Side-chain replacements in a nanobody directed at a Mucilaginibacter protein

The target was a lipocalin-like domain-containing protein from Mucilaginibacter.

Target sequence: MKTILKIILLPISLWTACTSNKTTGFTPGTYVNHAESTYSVADDTLKISADYQITRRTTYHRTNGQPKHLTKHFTGVWDENKQVLTLTQTGTVLLFRPAEKTLLLGNSIYRKIN

Starting nanobody, numbered sequentially along the chain: EVQLLESGGGLVQPGGSLRLSCAASGRTSSLEGMGWFRQAPGKGREFVATIEWRDGKTYYGDSVKGRFTISRDNSKNTAYLQMNSLRAEDTAVYYCAAADDDIFPPDKEQFYAYWGQGTQVTVSS

Predicted structure:
């Protein structure tokens, strides 16, 4: 419930009125991360919709274990100035880096694939 | 939904000991694991230790195995990290982390949904 600064956040001229109610930017898409260690291998996918709904699909297994799958859903709140999407369920922050075609979850790099 | 309150950091001499605590509050029925990561200046975040909440299984980073012990008290929703035989290389900000997934890779920071603000541990002679 930010009352004041969010109004200043966006000069109307920068929003380009022709794209006002629909995201056409970098953020919607599918982002992937592969992580390996001596304990486990994980493949993680974040699918982000234009209305900032997030589906996270994880496939992981322990070393010598069978693959396991997990799907979770989140709602995001977008901050244009900081280029972050904050997940309302956990407070997790996804930082978007369009020039690198990635997002960061903490120190973990997720690459955009579409 | 889950808040983590960390305590127990400080300054200690090499060879000394410290005990970190991390108390979870809020929607704690969803906890599946708790652990610590640490970050030294100019370095990435390093896995320290994790304990699975339901069965008590523990995991340790190679650099701390044999010196650090993680434990839990489910009735207090609290994890403890006993750090013995401390060395200068253990100096870092220690971050408590919690997972709310029923399966989670213990050493992968991106699968911990909740994080403490960090506590400084300094090992200096």
């Amino acid at each position: 419930m930010k009352t004041i600064l969010k109004i200043i956040l966006l000069p109307i001229s920068l929003w380009t009125a022709c794209t006002s109610n629909k995201t056409t930017g970098f953020t919607p898409g599918t982002y992937v991360n592969h992580a390996e260690s001596t304990y486990s291998v994980a493949d993680d996918t974040l699918k982000i919709s234009a209305d900032y709904q997030i589906t996270r699909r994880t496939t992981y297994h322990r070393t010598n274990g069978q693959p396991k799958h997990l799907t979770k859903h989140f709602t995001g709140v977008w901050d244009e100035n900081k280029q972050v999407l904050t997940l309302t369920q956990t407070g997790t922050v996804l930082l978007f880096r369009p020039a690198e075609k990635t997002l960061l979850l903490g120190n973990s790099i997720y690459r955009k694939i579409n | 939904e889950v808040q983590l309150l960390e305590s127990g950091g400080g300054l200690v001499q090499p060879g000394g000991s410290l005990r970190l605590s991390c108390a979870a509050s809020g929607r704690t029925s969803s906890l599946e694991g708790m652990g610590w990561f640490r970050q030294a200046p100019g370095k990435g975040r390093e896995f320290v230790a994790t304990i699975e909440w339901r069965d008590g299984k523990t995991y340790y980073g190679d650099s701390v195995k044999g010196r650090f012990t993680i434990s839990r008290d489910n009735s207090k929703n609290t994890a403890y990290l006993q750090m013995n035989s401390l060395r200068a290389e253990d100096t870092a900000v220690y971050y408590c982390a919690a997972a709310d997934d029923d399966i989670f890779p213990p050493d992968k920071e991106q699968f911990y949904a909740y994080w403490g603000q960090g506590t400084q541990v300094t090992v200096s002679s």

All structures and binding outcomes described here were predicted by computer, and none was measured.

1. The first round tested Q110E in the binder's CDR3, where the glutamine hydrogen-bonded to target N33 and S108, lay against L105 and bonded through its backbone to R56. The variant was predicted to behave as a poorer binder than the starting design. It could not be placed reliably, perhaps because glutamate adds a charge and cannot donate hydrogen bonds as the amide does.

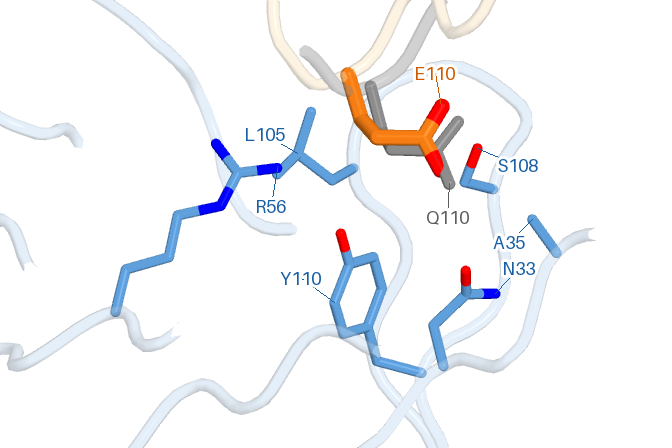
Q110E beside target N33, R56 and S108, with the old side chain gray, the new one orange and target residues blue. Dashes in these pictures mark polar contacts in a single prediction; the description keeps to bonds found in a majority of the models.

2. Q110T replaced the same glutamine. Against the target, this made for a worse predicted binder, again with an uncertain pose. Threonine is neutral but short, suggesting that reach mattered as well as charge.

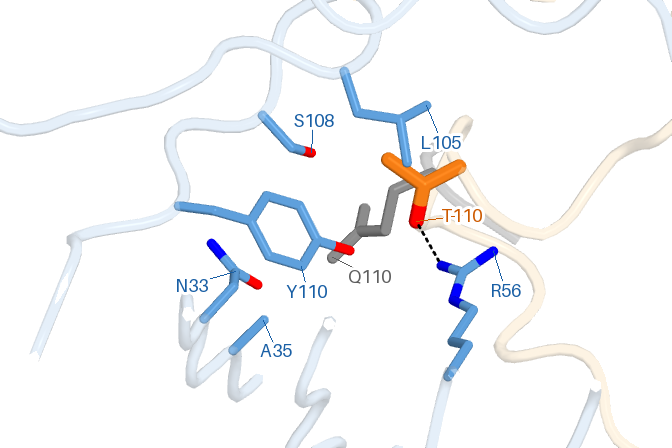
Q110T with target N33, L105 and S108.

3. F111Y+Y114E altered two CDR3 rings, F111 lying against target A42, D44, R56 and T58, and Y114 against T90. The predicted hold was looser, and no dependable complex emerged. Either the added hydroxyl or the exchange of a ring for an acid could have been responsible.

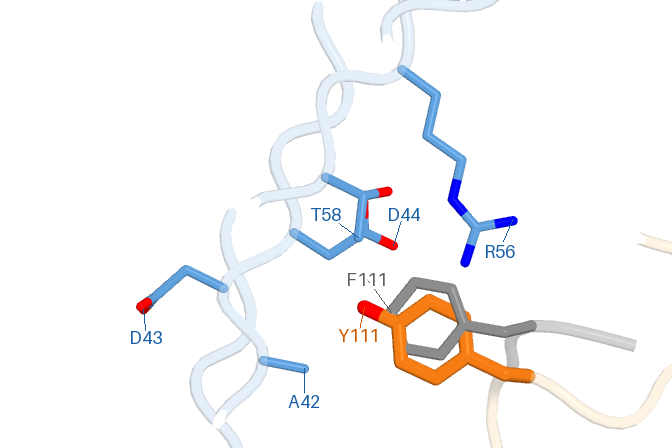
F111Y among target A42, D44, R56 and T58.

4. D107F replaced a CDR3 aspartate that hydrogen-bonded to target S37 and rested on Y39. In the model, the variant behaved as a severely compromised binder with no settled position. A phenyl ring cannot accept the serine's hydrogen bond and was probably too bulky.

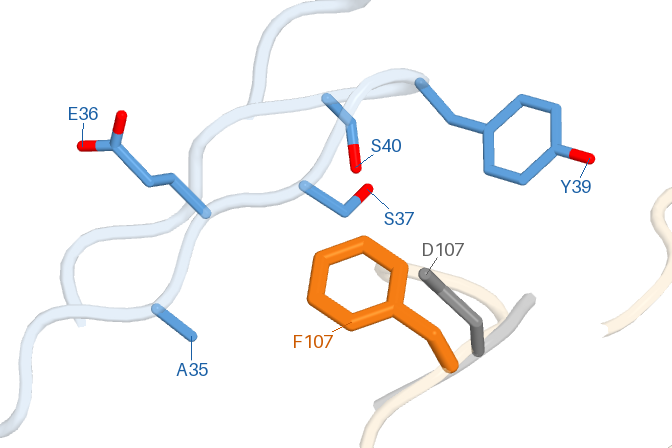
D107F near target S37, Y39 and S40.

5. D107E lengthened that aspartate by one carbon. This made for a worse predicted binder, although the glutamate kept the contacts with target S37 and Y39 and added hydrogen bonds to S40. The contacts did not explain the decline.

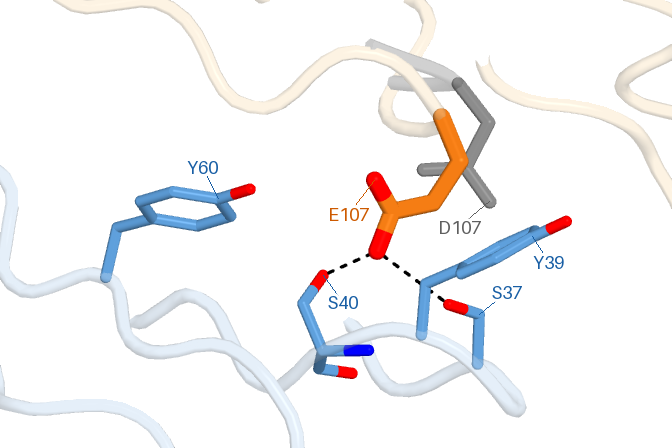
D107E alongside target S37, Y39 and S40.

6. F111M put a flexible chain in place of the ring lying on target A42, D44, R56 and T58. The computed hold was much looser, and the pose was unresolved. Hydrophobicity alone seemed insufficient at a site that may require a flat, rigid group.

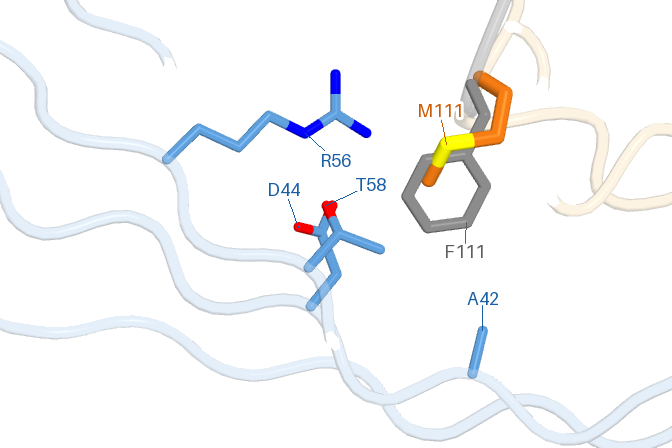
F111M with target A42, D44, R56 and T58.

7. K108R+Q110D changed the CDR3 lysine that touched target A35 and bonded to the backbone of E36, together with the glutamine bonded to N33 and S108. The variant was predicted to be a poorer binder and lacked a trustworthy pose. Losing the amide could have sufficed, as in earlier rounds, so the arginine's effect remained unknown.

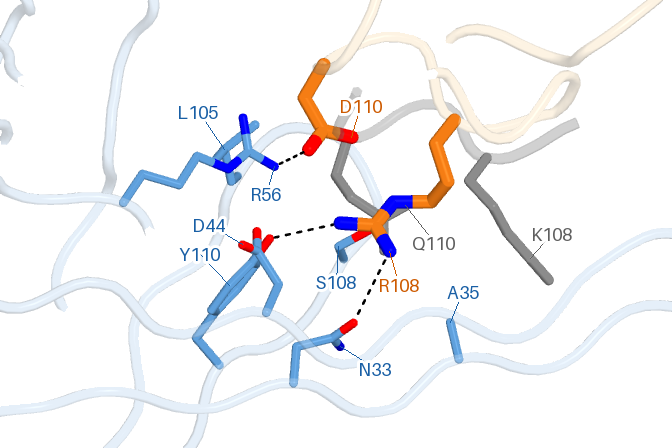
K108R+Q110D near target N33, A35, R56 and S108.

8. I103T+Y114F replaced CDR3 residues that touched target L70 and T90, respectively. The pair made for an essentially unchanged predicted binder and was not retained. The threonine lay against target Y60, while the phenylalanine found no lasting partner, suggesting that neither original contact was indispensable.

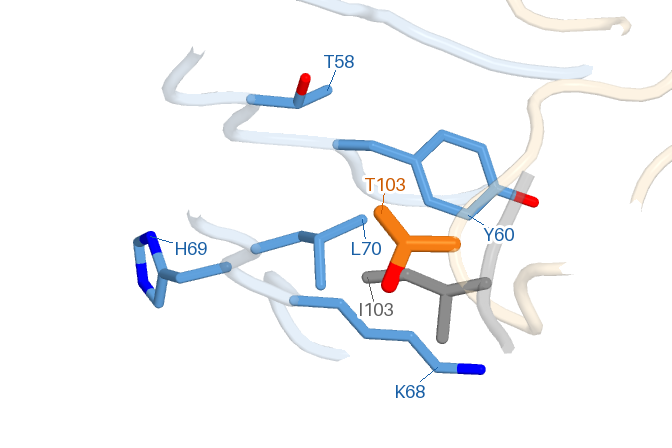
I103T beside target T58, Y60 and L70.

9. P105R+F111W enlarged the CDR3 proline resting on target Y60 and the phenylalanine lying across A42, D44, R56 and T58. The predicted hold loosened sharply, leaving no credible pose. Crowding by the indole or an ill-placed positive charge might each account for this.

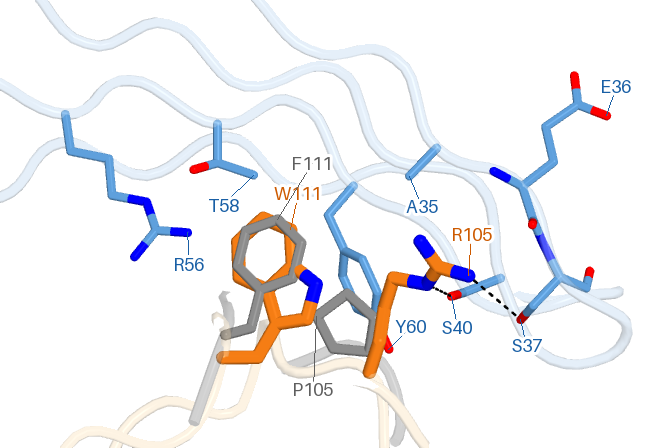
P105R+F111W with target S40, R56, T58 and Y60.

10. A113P replaced a CDR3 alanine that touched target T90. The variant behaved as an improved binder in the prediction and became the working design. Proline kept the T90 contact, while binder K108 gained hydrogen bonds to target S37 and S40, and binder Y59 left target Y39. Because proline restricts the backbone, it may have steadied the loop in a favorable shape.

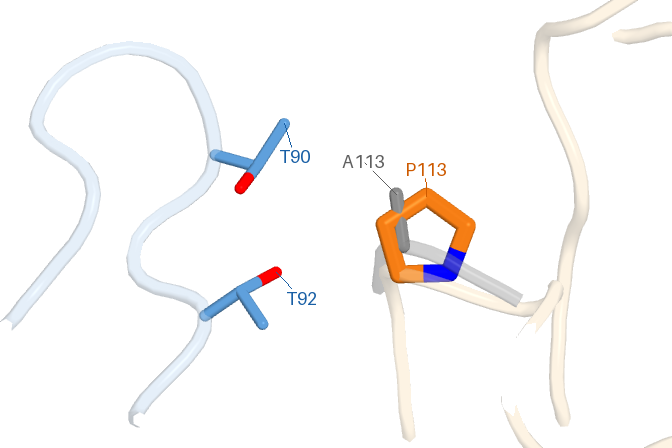
A113P next to target T90 and T92.

11. F104Y+Y114M changed a CDR3 phenylalanine that only grazed target Y60 and R62, and the tyrosine on T90. This made for a far worse predicted binder than the working design. Neither new residue engaged the target appreciably. Binder D100 traded its salt bridge with target K72 for bonds to T90 and T92, while binder D101 and P113 lost their packing on L70 and T90. The loop seemed to have shifted, though which replacement moved it was unclear.

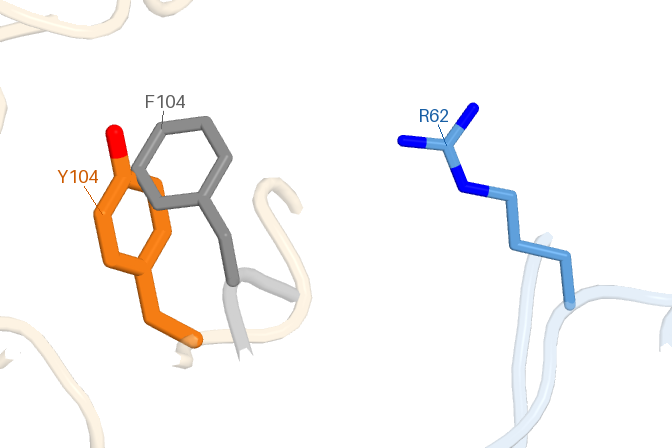
F104Y near target R62.

12. Y59W replaced a CDR2 tyrosine that packed against and hydrogen-bonded to target R62. The modelled hold was neither tighter nor looser, and the working design stood. Tryptophan kept the packing without the hydrogen bond, which therefore appeared dispensable.

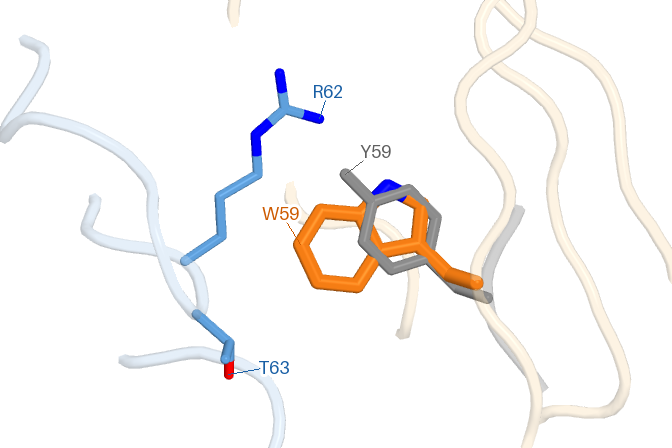
Y59W beside target R62 and T63.

13. P105N+Q110T removed the proline on target Y60 and the glutamine bonded to N33 and S108. The variant was predicted to be a badly compromised binder, with no reliable placement. Q110T had already been unfavorable alone, and the asparagine's contribution could not be isolated.

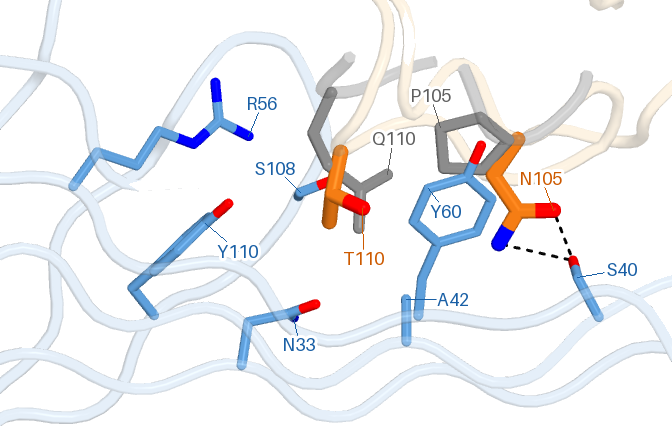
P105N+Q110T with target N33, Y60 and S108.

14. D107Y+P113L replaced the aspartate, now bonded to target S37 and S40, and the proline on T90. The pair made for a much worse predicted binder whose position was uncertain. A ring at binder position 107 had been costly before, and leucine may also have relaxed the loop.

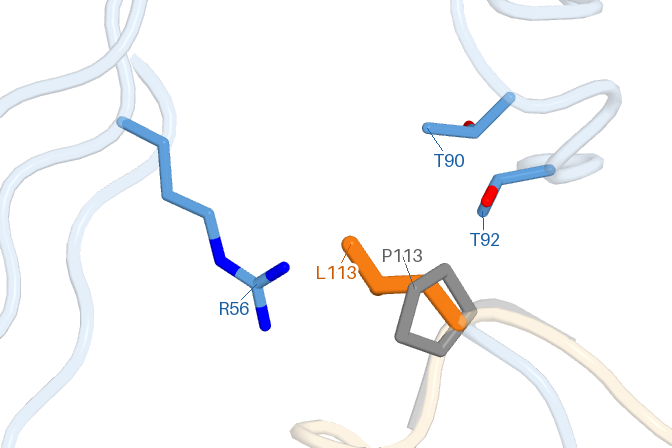
P113L near target R56, T90 and T92, with the variant laid onto the earlier design's pose.

15. P105I put a branched aliphatic chain in place of the proline on target Y60. The predicted hold was looser. Isoleucine still touched Y60, and binder D102 and I103 gained packing on target L70 and T58, but binder D100 and D101 lost their salt bridges to K72. Isoleucine apparently disturbed the loop without reaching new surface itself.

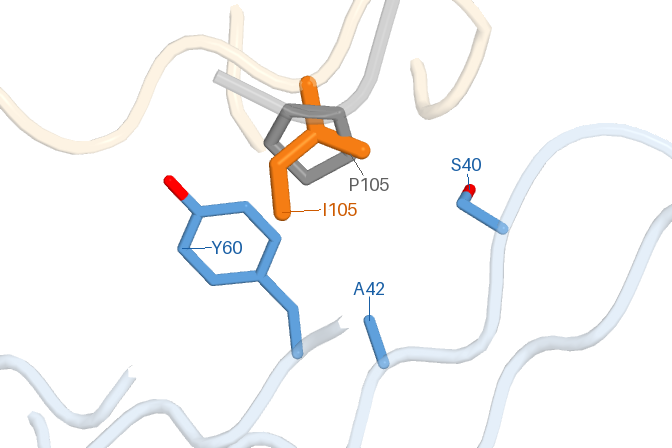
P105I with target S40, A42 and Y60.

16. Y59F+F111N altered the tyrosine on target R62 and the phenylalanine on A42, D44, R56 and T58. The variant behaved as a greatly weakened binder in the model and had no dependable pose. Since the tyrosine's hydrogen bond had seemed dispensable, losing the ring at binder position 111 was the likelier cause.

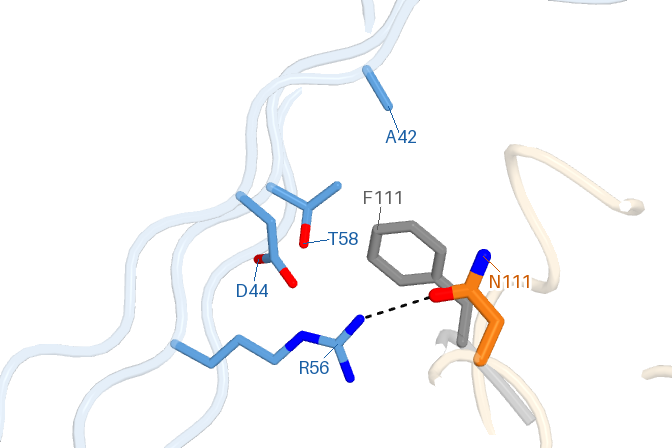
F111N among target A42, D44, R56 and T58.

17. Y59W+F111D changed the same residues, on target R62 and on the patch around R56. This made for a far worse predicted binder that could not be positioned with confidence. Y59W alone had been neutral, implicating the aspartate, which offered little packing surface and may have been repelled by target D44.

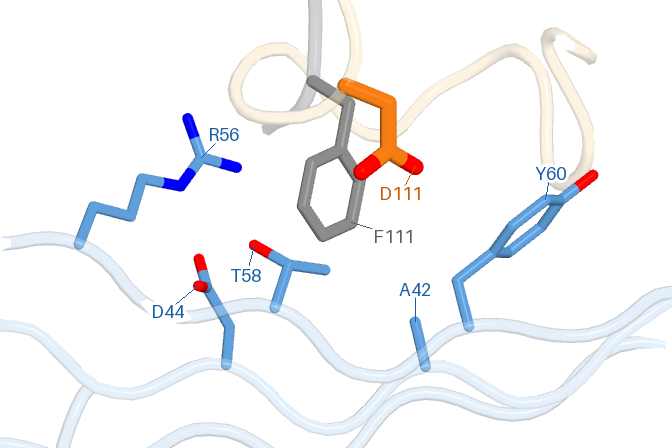
F111D near target A42, D44, R56 and T58.

18. P105F+E109D replaced the proline on target Y60 and a CDR3 glutamate that touched and hydrogen-bonded to N107. The predicted hold was much tighter, and the variant became the working design. The phenylalanine spread across target A35, E36, S40, V41, A42 and Y60, while the aspartate lay against G106 and N107 and bonded to the latter's backbone. Binder R45 and D102 gained backbone bonds to target N107 and K68, although binder D107 lost its bond to S40. The ring plausibly filled space that proline and isoleucine could not, but neither replacement was tested alone.

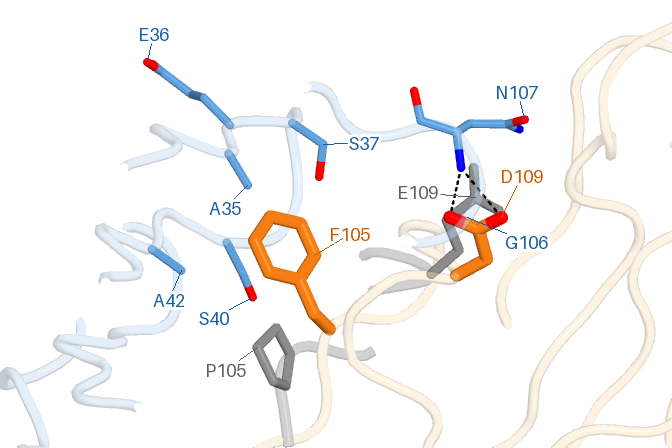
P105F+E109D with target A35, S40, A42, G106 and N107.

19. F104P+P113T replaced the phenylalanine whose backbone now bonded to target Y60, and the proline on T90. The variant was predicted to be a poorer binder and was set aside. The new proline packed on target T58 and Y60, where binder I103 lost its contacts, and threonine still touched T90. Binder D102 also exchanged its bond to target K68 for one to Y60. Moving a proline along the loop may have reshaped it unfavorably.

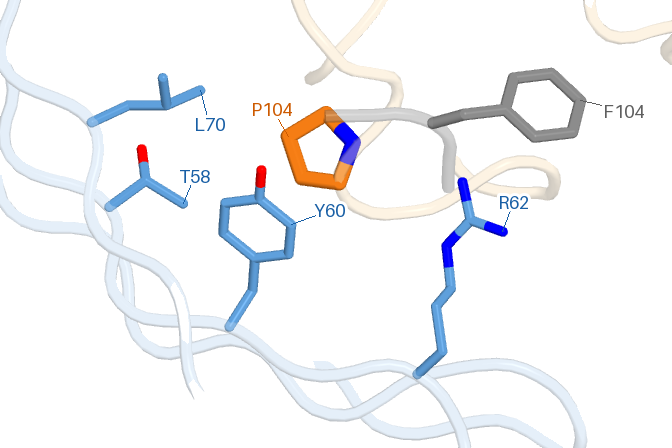
F104P beside target T58, Y60, R62 and L70.

The best design overall came from round 18 and carried P105F+E109D+A113P. It had a confidently modelled interface and was predicted to bind far better than the starting nanobody.

Final sequence: EVQLLESGGGLVQPGGSLRLSCAASGRTSSLEGMGWFRQAPGKGREFVATIEWRDGKTYYGDSVKGRFTISRDNSKNTAYLQMNSLRAEDTAVYYCAAADDDIFFPDKDQFYPYWGQGTQVTVSS

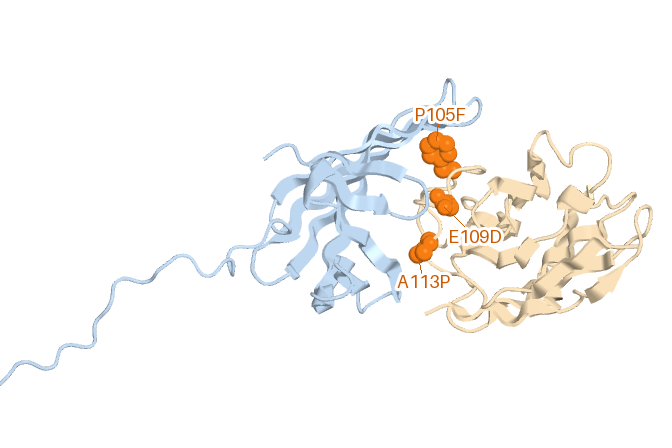
The whole final complex, with the target pale blue, the binder pale orange and side chains that differ from the start as orange spheres.

For this target, the predictions favored an interface carried mainly by CDR3. Its most clearly supported binder residues were phenylalanine at 111, lying on target A42, D44, R56 and T58; glutamine at 110, with an amide able to reach N33 and S108; and a short acid at 107, facing S37 and Y39. Proline was favored at binder position 113, over target T90. So was the combination of phenylalanine at 105, covering the surface between target A35 and Y60, with aspartate at 109 against G106 and N107. Salt bridges from binder E52 and D101 to target R62 and K72 persisted in the final design, but neither residue was replaced, and binder position 59 tolerated tryptophan.

The predictions argued against acids or threonine at binder position 110, a ring or longer acid at 107, and isoleucine at 105. Every variant lacking phenylalanine at 111 fared worse, although only methionine was tested there alone. Replacements that pulled the CDR3 acids away from target K72 were also disfavored, even when they brought new contacts elsewhere.